The target is the plasmid stabilization protein from unclassified Aureimonas.

Target sequence, numbered from its first residue: MTTPIFTDLAQRDLRRAAAQSLKLFGLRQSRRYVDRLTKGADALARDPRRGHIFDPEFPHHRRFLVEAHYLIYRQRPDGGILIVRILHSRMNLSSHL

Starting binder, a nanobody, also numbered sequentially: QVKLEESGGGSVQTGGSLRLTCAASGRTISDFDMGWFRQAPGKEREFVSGISSSGSTLGYADSVKGRFTISRDNAKNTVDLQMNSLKPEDTAIYYCAAIDYDPDSPEGPLTIYWGQGTQVTVSS

Every structure and every effect on binding described here is computed, not measured at the bench.

The first candidate carries P103R, in the third binding loop (CDR3). In the starting design, which is the current lead, Pro103 makes only slight contact with the target's Arg90, Met91 and Asn92. A change is made to the binder here, and the predicted outcome for binding is an improvement, so P103R is carried forward. The Arg103 side chain now hydrogen-bonds to the backbone of Arg90, and the two chains' backbones pair at Asn92. Nearby, the binder's Asp100 gains a salt bridge with Arg90, and Asp104 gains a backbone hydrogen bond to His96. Two arginines side by side should repel, so the benefit more likely comes from these added polar contacts.

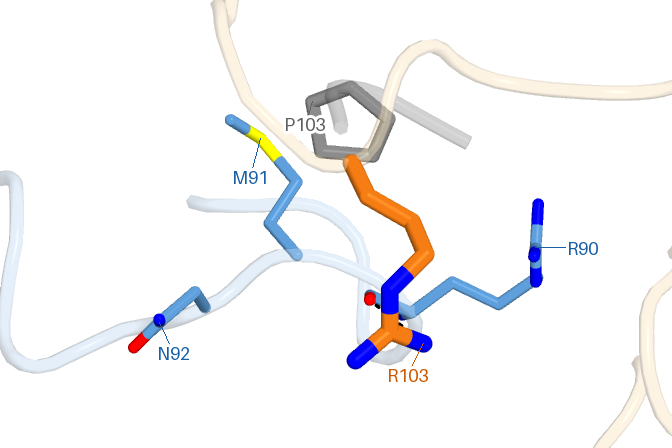
P103R, with the old side chain in gray, the new one in orange, and target residues Arg90, Met91 and Asn92 in blue. Dashes in these pictures mark polar contacts in a single prediction; some don't hold up in repeat predictions, and the text doesn't count them.

Next comes D31V, in CDR1. Asp31 hydrogen-bonds to the target's Arg90 through its backbone, and its side chain rests against the same residue. The D31V variant is predicted to show binding on par with the current lead, which stays as it was. Val31 still lies against Arg90, but Arg103 loses its backbone pairing with Asn92. Valine gives up a negative charge beside a positive residue, yet its greasy surface can still cover the arginine, which may be why little changes.

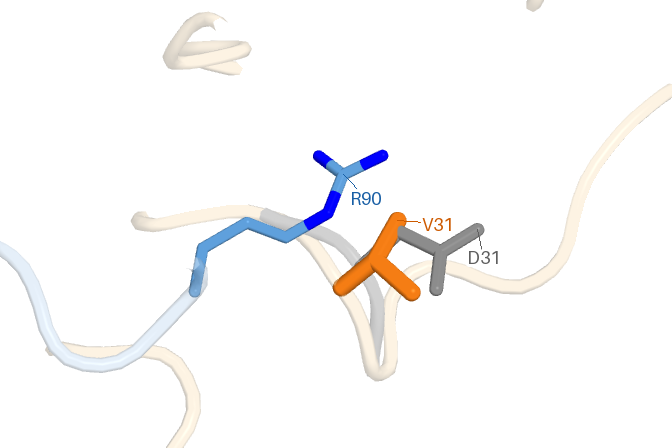
D31V beside the target's Arg90.

The next candidate pairs S53L in CDR2 with D100E in CDR3. Ser53 lightly grazes the target's Ser89 and Arg90, while Asp100 holds a salt bridge with Arg90. If S53L + D100E is applied to the binder, binding is predicted to go up, and both substitutions join the current lead. Leu53 now covers part of Arg90, and Glu100 keeps the salt bridge while adding contact along the same side chain. Arg103 gives up its own packing there. Larger side chains at both positions probably bury Arg90 better, though the pair can't be separated.

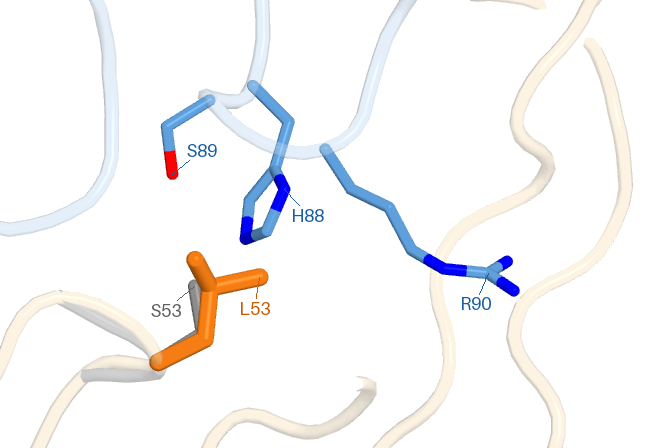
S53L near the target's His88, Ser89 and Arg90.

T57P + P106E follows. Thr57, in CDR2, only skims the target's Glu67. Pro106, in CDR3, makes a backbone hydrogen bond to Arg16 and nestles against Arg16, Leu87, Met91 and His96. Flagging T57P + P106E: probably indistinguishable from the current lead, which is kept. Pro57 still just skims Glu67. Glu106 keeps the backbone bond, and adds a salt bridge with Arg85 and a hydrogen bond to His96, but it loses Leu87 and sits near the like-charged Asp13. Those gains and costs may roughly cancel.

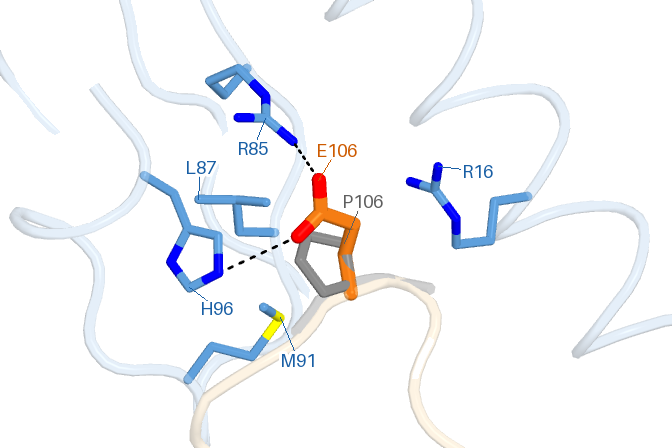
P106E among the target's Arg16, Arg85, Leu87, Met91 and His96.

E100T + D102Y changes two acidic residues in CDR3. Glu100 forms the salt bridge with the target's Arg90; Asp102 merely brushes Arg90 and Met91. The modeled complex suggests that this pair, versus the current lead, loosens binding to the target by a wide margin, and neither substitution is kept. The model no longer settles on a reliable placement, so there are no new contacts to read. Threonine has no charge to offer Arg90, a plausible part of the loss, but tyrosine at 102 could share the blame.

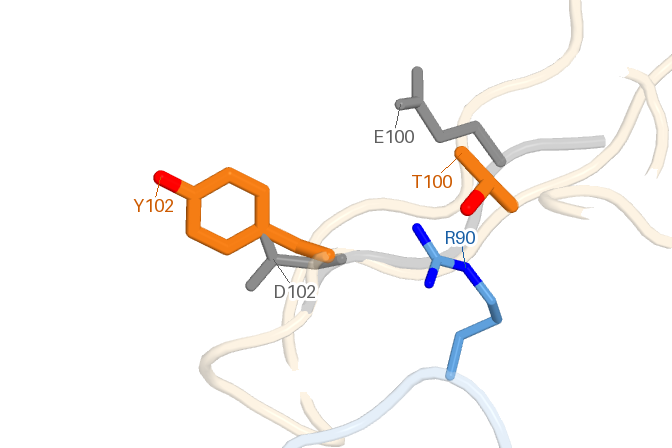
E100T and D102Y near the target's Arg90.

Four substitutions arrive together in D31S + L58F + P106G + L110F. In the current lead, Asp31 and Leu58 make backbone hydrogen bonds to the target's Arg90 and Arg32 respectively, and Leu58 also lies against Glu67 and Ala68. Pro106 has its Arg16 bond and surrounding contacts, and Leu110 packs on Gln20 and Leu24. An annotation for this binder would read: predicted to bind the target far worse. The lead is unchanged. No trustworthy pose emerges, so the contacts can't say which substitution does the damage. Two bulky phenylalanines replacing smaller leucines are one possible cause.

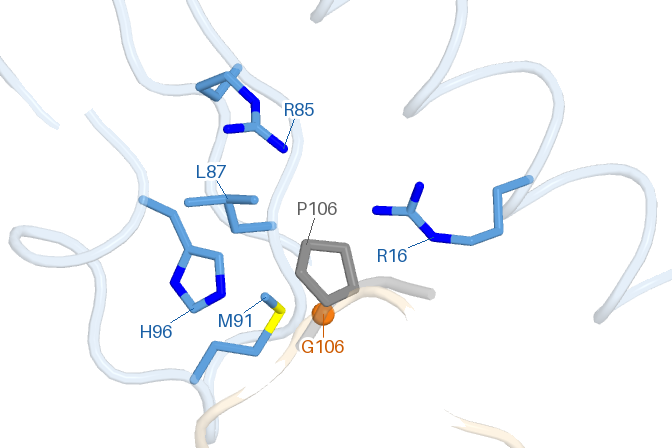
P106G near the target's Arg16, Arg85, Leu87, Met91 and His96.

Another set of four is L53V + G59P + D102E + L110F. Leu53 covers the target's Arg90, Gly59 passes close to Gln29 and Arg32, Asp102 grazes Arg90 and Met91, and Leu110 packs on Gln20 and Leu24. With this change made to the binder, the predicted outcome is a steep decline, and the lead stands. Again the interface can't be modeled with confidence. The larger ring at 110 may fit poorly, but proline at 59 could equally disturb its loop.

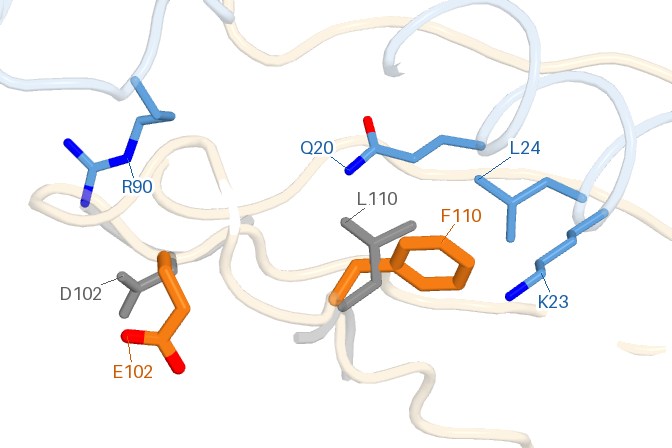
L110F and D102E, with the target's Gln20, Lys23, Leu24 and Arg90.

D31V returns alongside S54N, L110I and I112V. Asp31 bonds to the target's Arg90 through its backbone, Ser54 sits lightly by Leu65 and Glu67, Leu110 packs on Gln20 and Leu24, and Ile112 packs on Leu24. This variant is predicted to show stronger binding than the current lead, and all four substitutions are carried forward. Val31 keeps the backbone bond and packs on Arg90. Asn54 packs on Leu65 and hydrogen-bonds to Ser89, while Ser52 gains a bond to the backbone of Glu67. Ile110 keeps its partners; Val112 touches Leu24 less. Asparagine's longer polar side chain may help, but no variant isolates it.

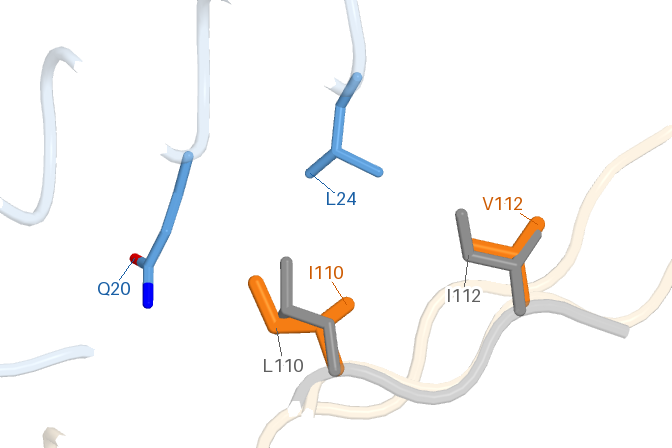
L110I and I112V against the target's Gln20 and Leu24.

L53H + P106S revisits two loops. Leu53 covers the target's Arg90; Pro106 has its backbone bond to Arg16 and its contacts with Arg16, Leu87, Met91 and His96. If L53H + P106S is applied, binding is predicted to go down, so the lead remains. His53 still packs on Arg90 and gains a hydrogen bond to Ser89, but Ser106 keeps only the Arg16 bond and contact with Met91. Ser52 loses its bond to Glu67, and Asn54 its packing on Leu65. The smaller serine probably covers less of the target, though histidine may contribute to the loss.

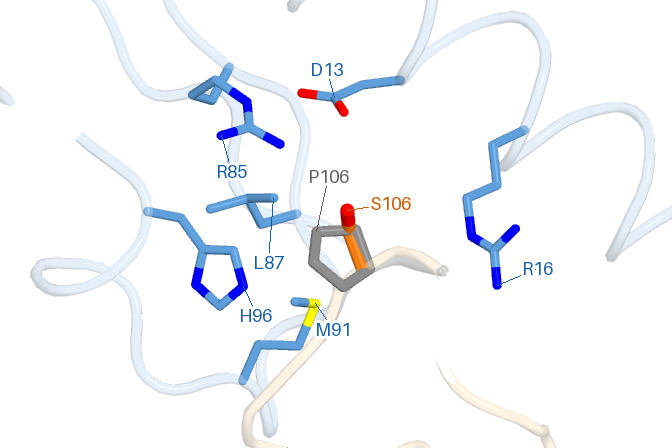
P106S near the target's Asp13, Arg16, Arg85, Leu87, Met91 and His96.

T57K stands alone, in CDR2, where Thr57 lightly touches the target's Glu67. Flagging T57K: probably far looser than the current lead, and not kept. No dependable pose results. Lysine's charge should suit Glu67, so the known contacts don't explain this loss.

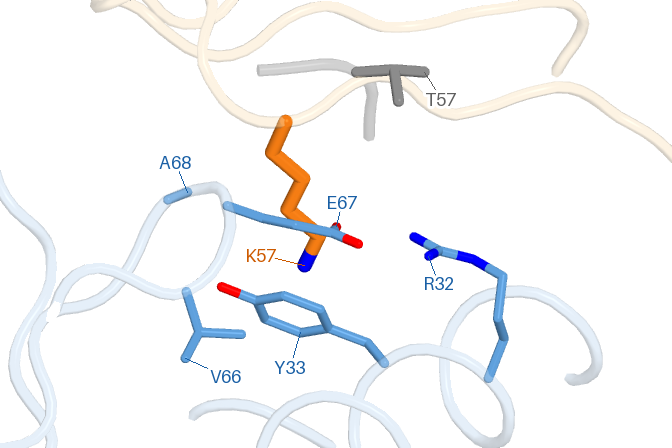
T57K laid onto the earlier design's pose, near the target's Arg32, Tyr33, Val66, Glu67 and Ala68.

Y101H + R103T stays within CDR3. Tyr101 packs on the target's His88; Arg103 lies against Arg90, despite the like charge, and pairs backbones with Asn92. The modeled complex suggests that these substitutions do not change binding relative to the current lead, which is retained. His101 still packs on His88 and adds hydrogen bonds to His88 and, through its backbone, to Arg90. Thr103 keeps the contact with Arg90 and the pairing with Asn92. Histidine is also aromatic, which may let it stand in for tyrosine.

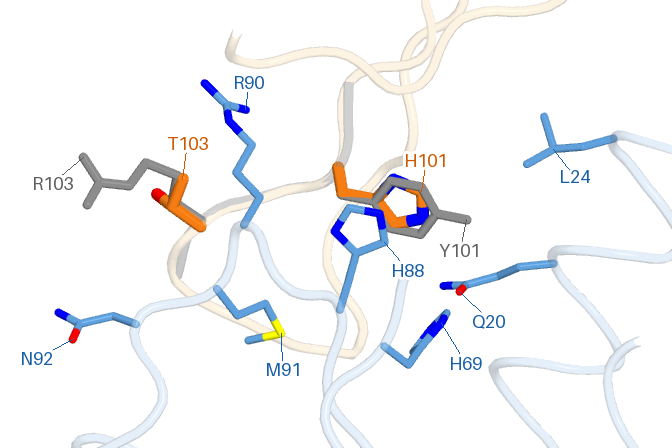
Y101H and R103T, with the target's Gln20, Leu24, His69, His88, Arg90, Met91 and Asn92.

D104E lengthens an acidic side chain in CDR3. Asp104 reaches the target's His96 through a backbone hydrogen bond. The annotation here: predicted to bind the target no differently, with the lead left as it is. Glu104 makes the same backbone bond, and the charge is the same, so a neutral result is unsurprising.

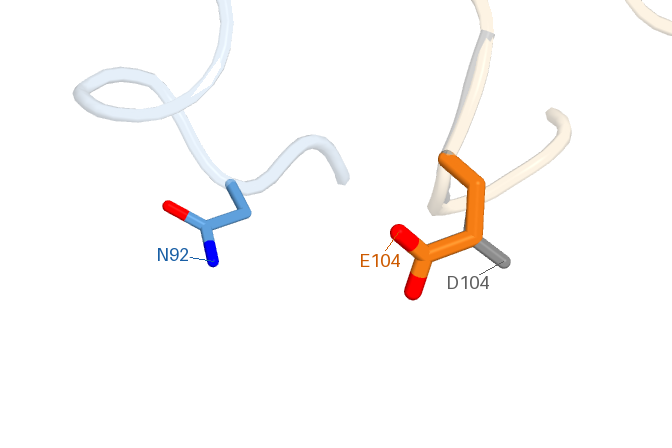
D104E near the target's Asn92.

Y101D returns to the tyrosine that packs on the target's His88. The change, made on its own, is predicted to bring a severe decline in binding, and it is dropped. The model finds no reliable pose. Aspartate is small, charged and not aromatic, so it probably can't replace the tyrosine's broad contact.

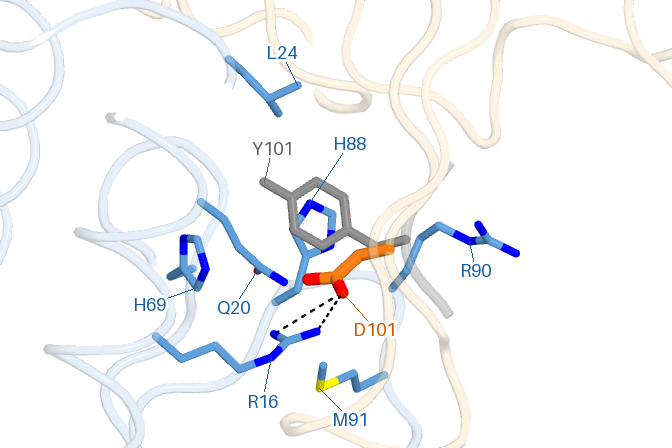
Y101D near the target's Arg16, Gln20, Leu24, His69, His88, Arg90 and Met91.

G59A + E100G + Y101W + I110P alters four positions. Gly59 skims the target's Gln29 and Arg32, Glu100 bridges to Arg90, Tyr101 packs on His88, and Ile110 packs on Gln20 and Leu24. This variant is predicted to show far weaker binding than the current lead, which holds. No pose can be trusted. Glycine at 100 removes the charge facing Arg90, a likely cost, but the other three changes can't be cleared.

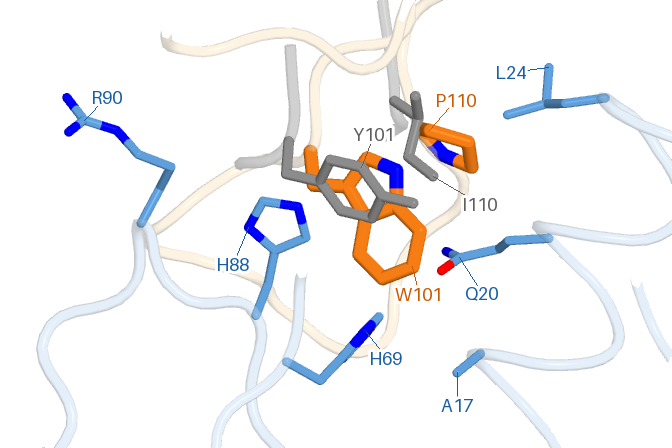
Y101W and I110P, with the target's Ala17, Gln20, Leu24, His69, His88 and Arg90.

L58D tests CDR2, where Leu58 makes a backbone hydrogen bond to the target's Arg32. If L58D is applied, binding is predicted to fall sharply, so leucine stays. Asp58 loses that bond and sits near Glu67, while Ser52 loses its bond to the backbone of Glu67. Two negative charges close together probably repel.

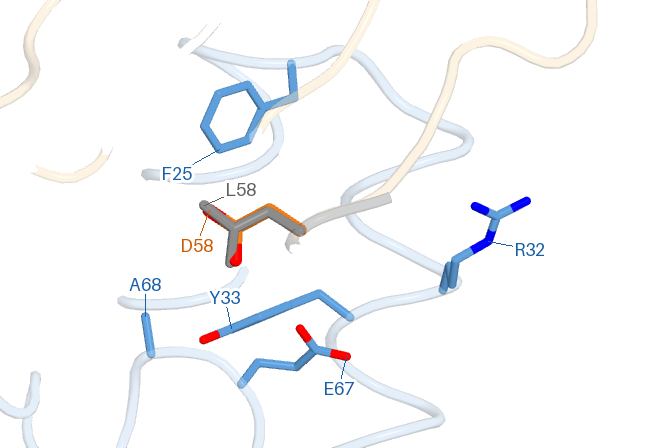
L58D near the target's Phe25, Arg32, Tyr33, Glu67 and Ala68.

R103P puts proline back at 103, where Arg103 packs on the target's Arg90 and pairs backbones with Asn92. Flagging R103P: probably indistinguishable from the current lead, which keeps its arginine. Pro103 still packs on Arg90 but loses the pairing with Asn92. Relief from the like charge may offset that loss.

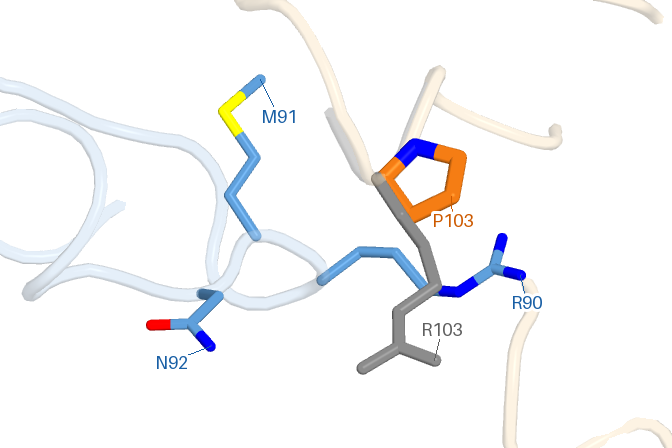
R103P near the target's Arg90, Met91 and Asn92.

The best design overall is therefore the one carrying P103R, S53L, D100E, D31V, S54N, L110I and I112V, predicted to bind far better than the starting nanobody.

Final binder sequence: QVKLEESGGGSVQTGGSLRLTCAASGRTISVFDMGWFRQAPGKEREFVSGISLNGSTLGYADSVKGRFTISRDNAKNTVDLQMNSLKPEDTAIYYCAAIEYDRDSPEGPITVYWGQGTQVTVSS

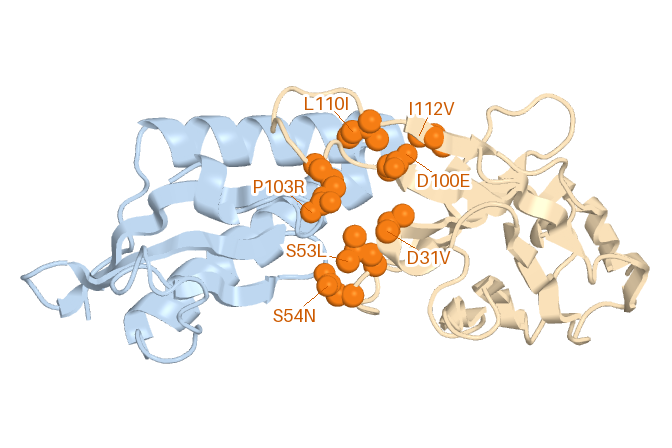
The whole final complex, target in pale blue and binder in pale orange, with side chains that differ from the start as orange spheres.

What the predictions favor is a binder that surrounds the target's Arg90. Position 100 wants an acid, ideally glutamate: both candidates that remove it fail badly, though always with other changes. Position 53 appears to favor leucine, and position 31 can be valine, since its key bond comes from the backbone. Position 101 needs an aromatic side chain against His88; histidine seems tolerable, aspartate is not, and tryptophan is unresolved.

Around Leu24 and Gln20, position 110 suits leucine or isoleucine. Phenylalanine and proline appear only in failing combinations, so they are suspect rather than proven culprits. Position 58 should stay leucine, with no negative charge near Glu67, and lysine at 57 is best avoided. Proline at 106 looks safest, although glutamate holds up alongside T57P. Asparagine at 54 is promising but untested alone.

Positions 103 and 104 are more forgiving: arginine or proline serves at 103 in the final setting, and either acid at 104. The unvaried contacts also deserve respect: Phe37, Phe47 and Ile99 on the target's Phe25, Asp62 with Arg28, and Glu107 with Arg16.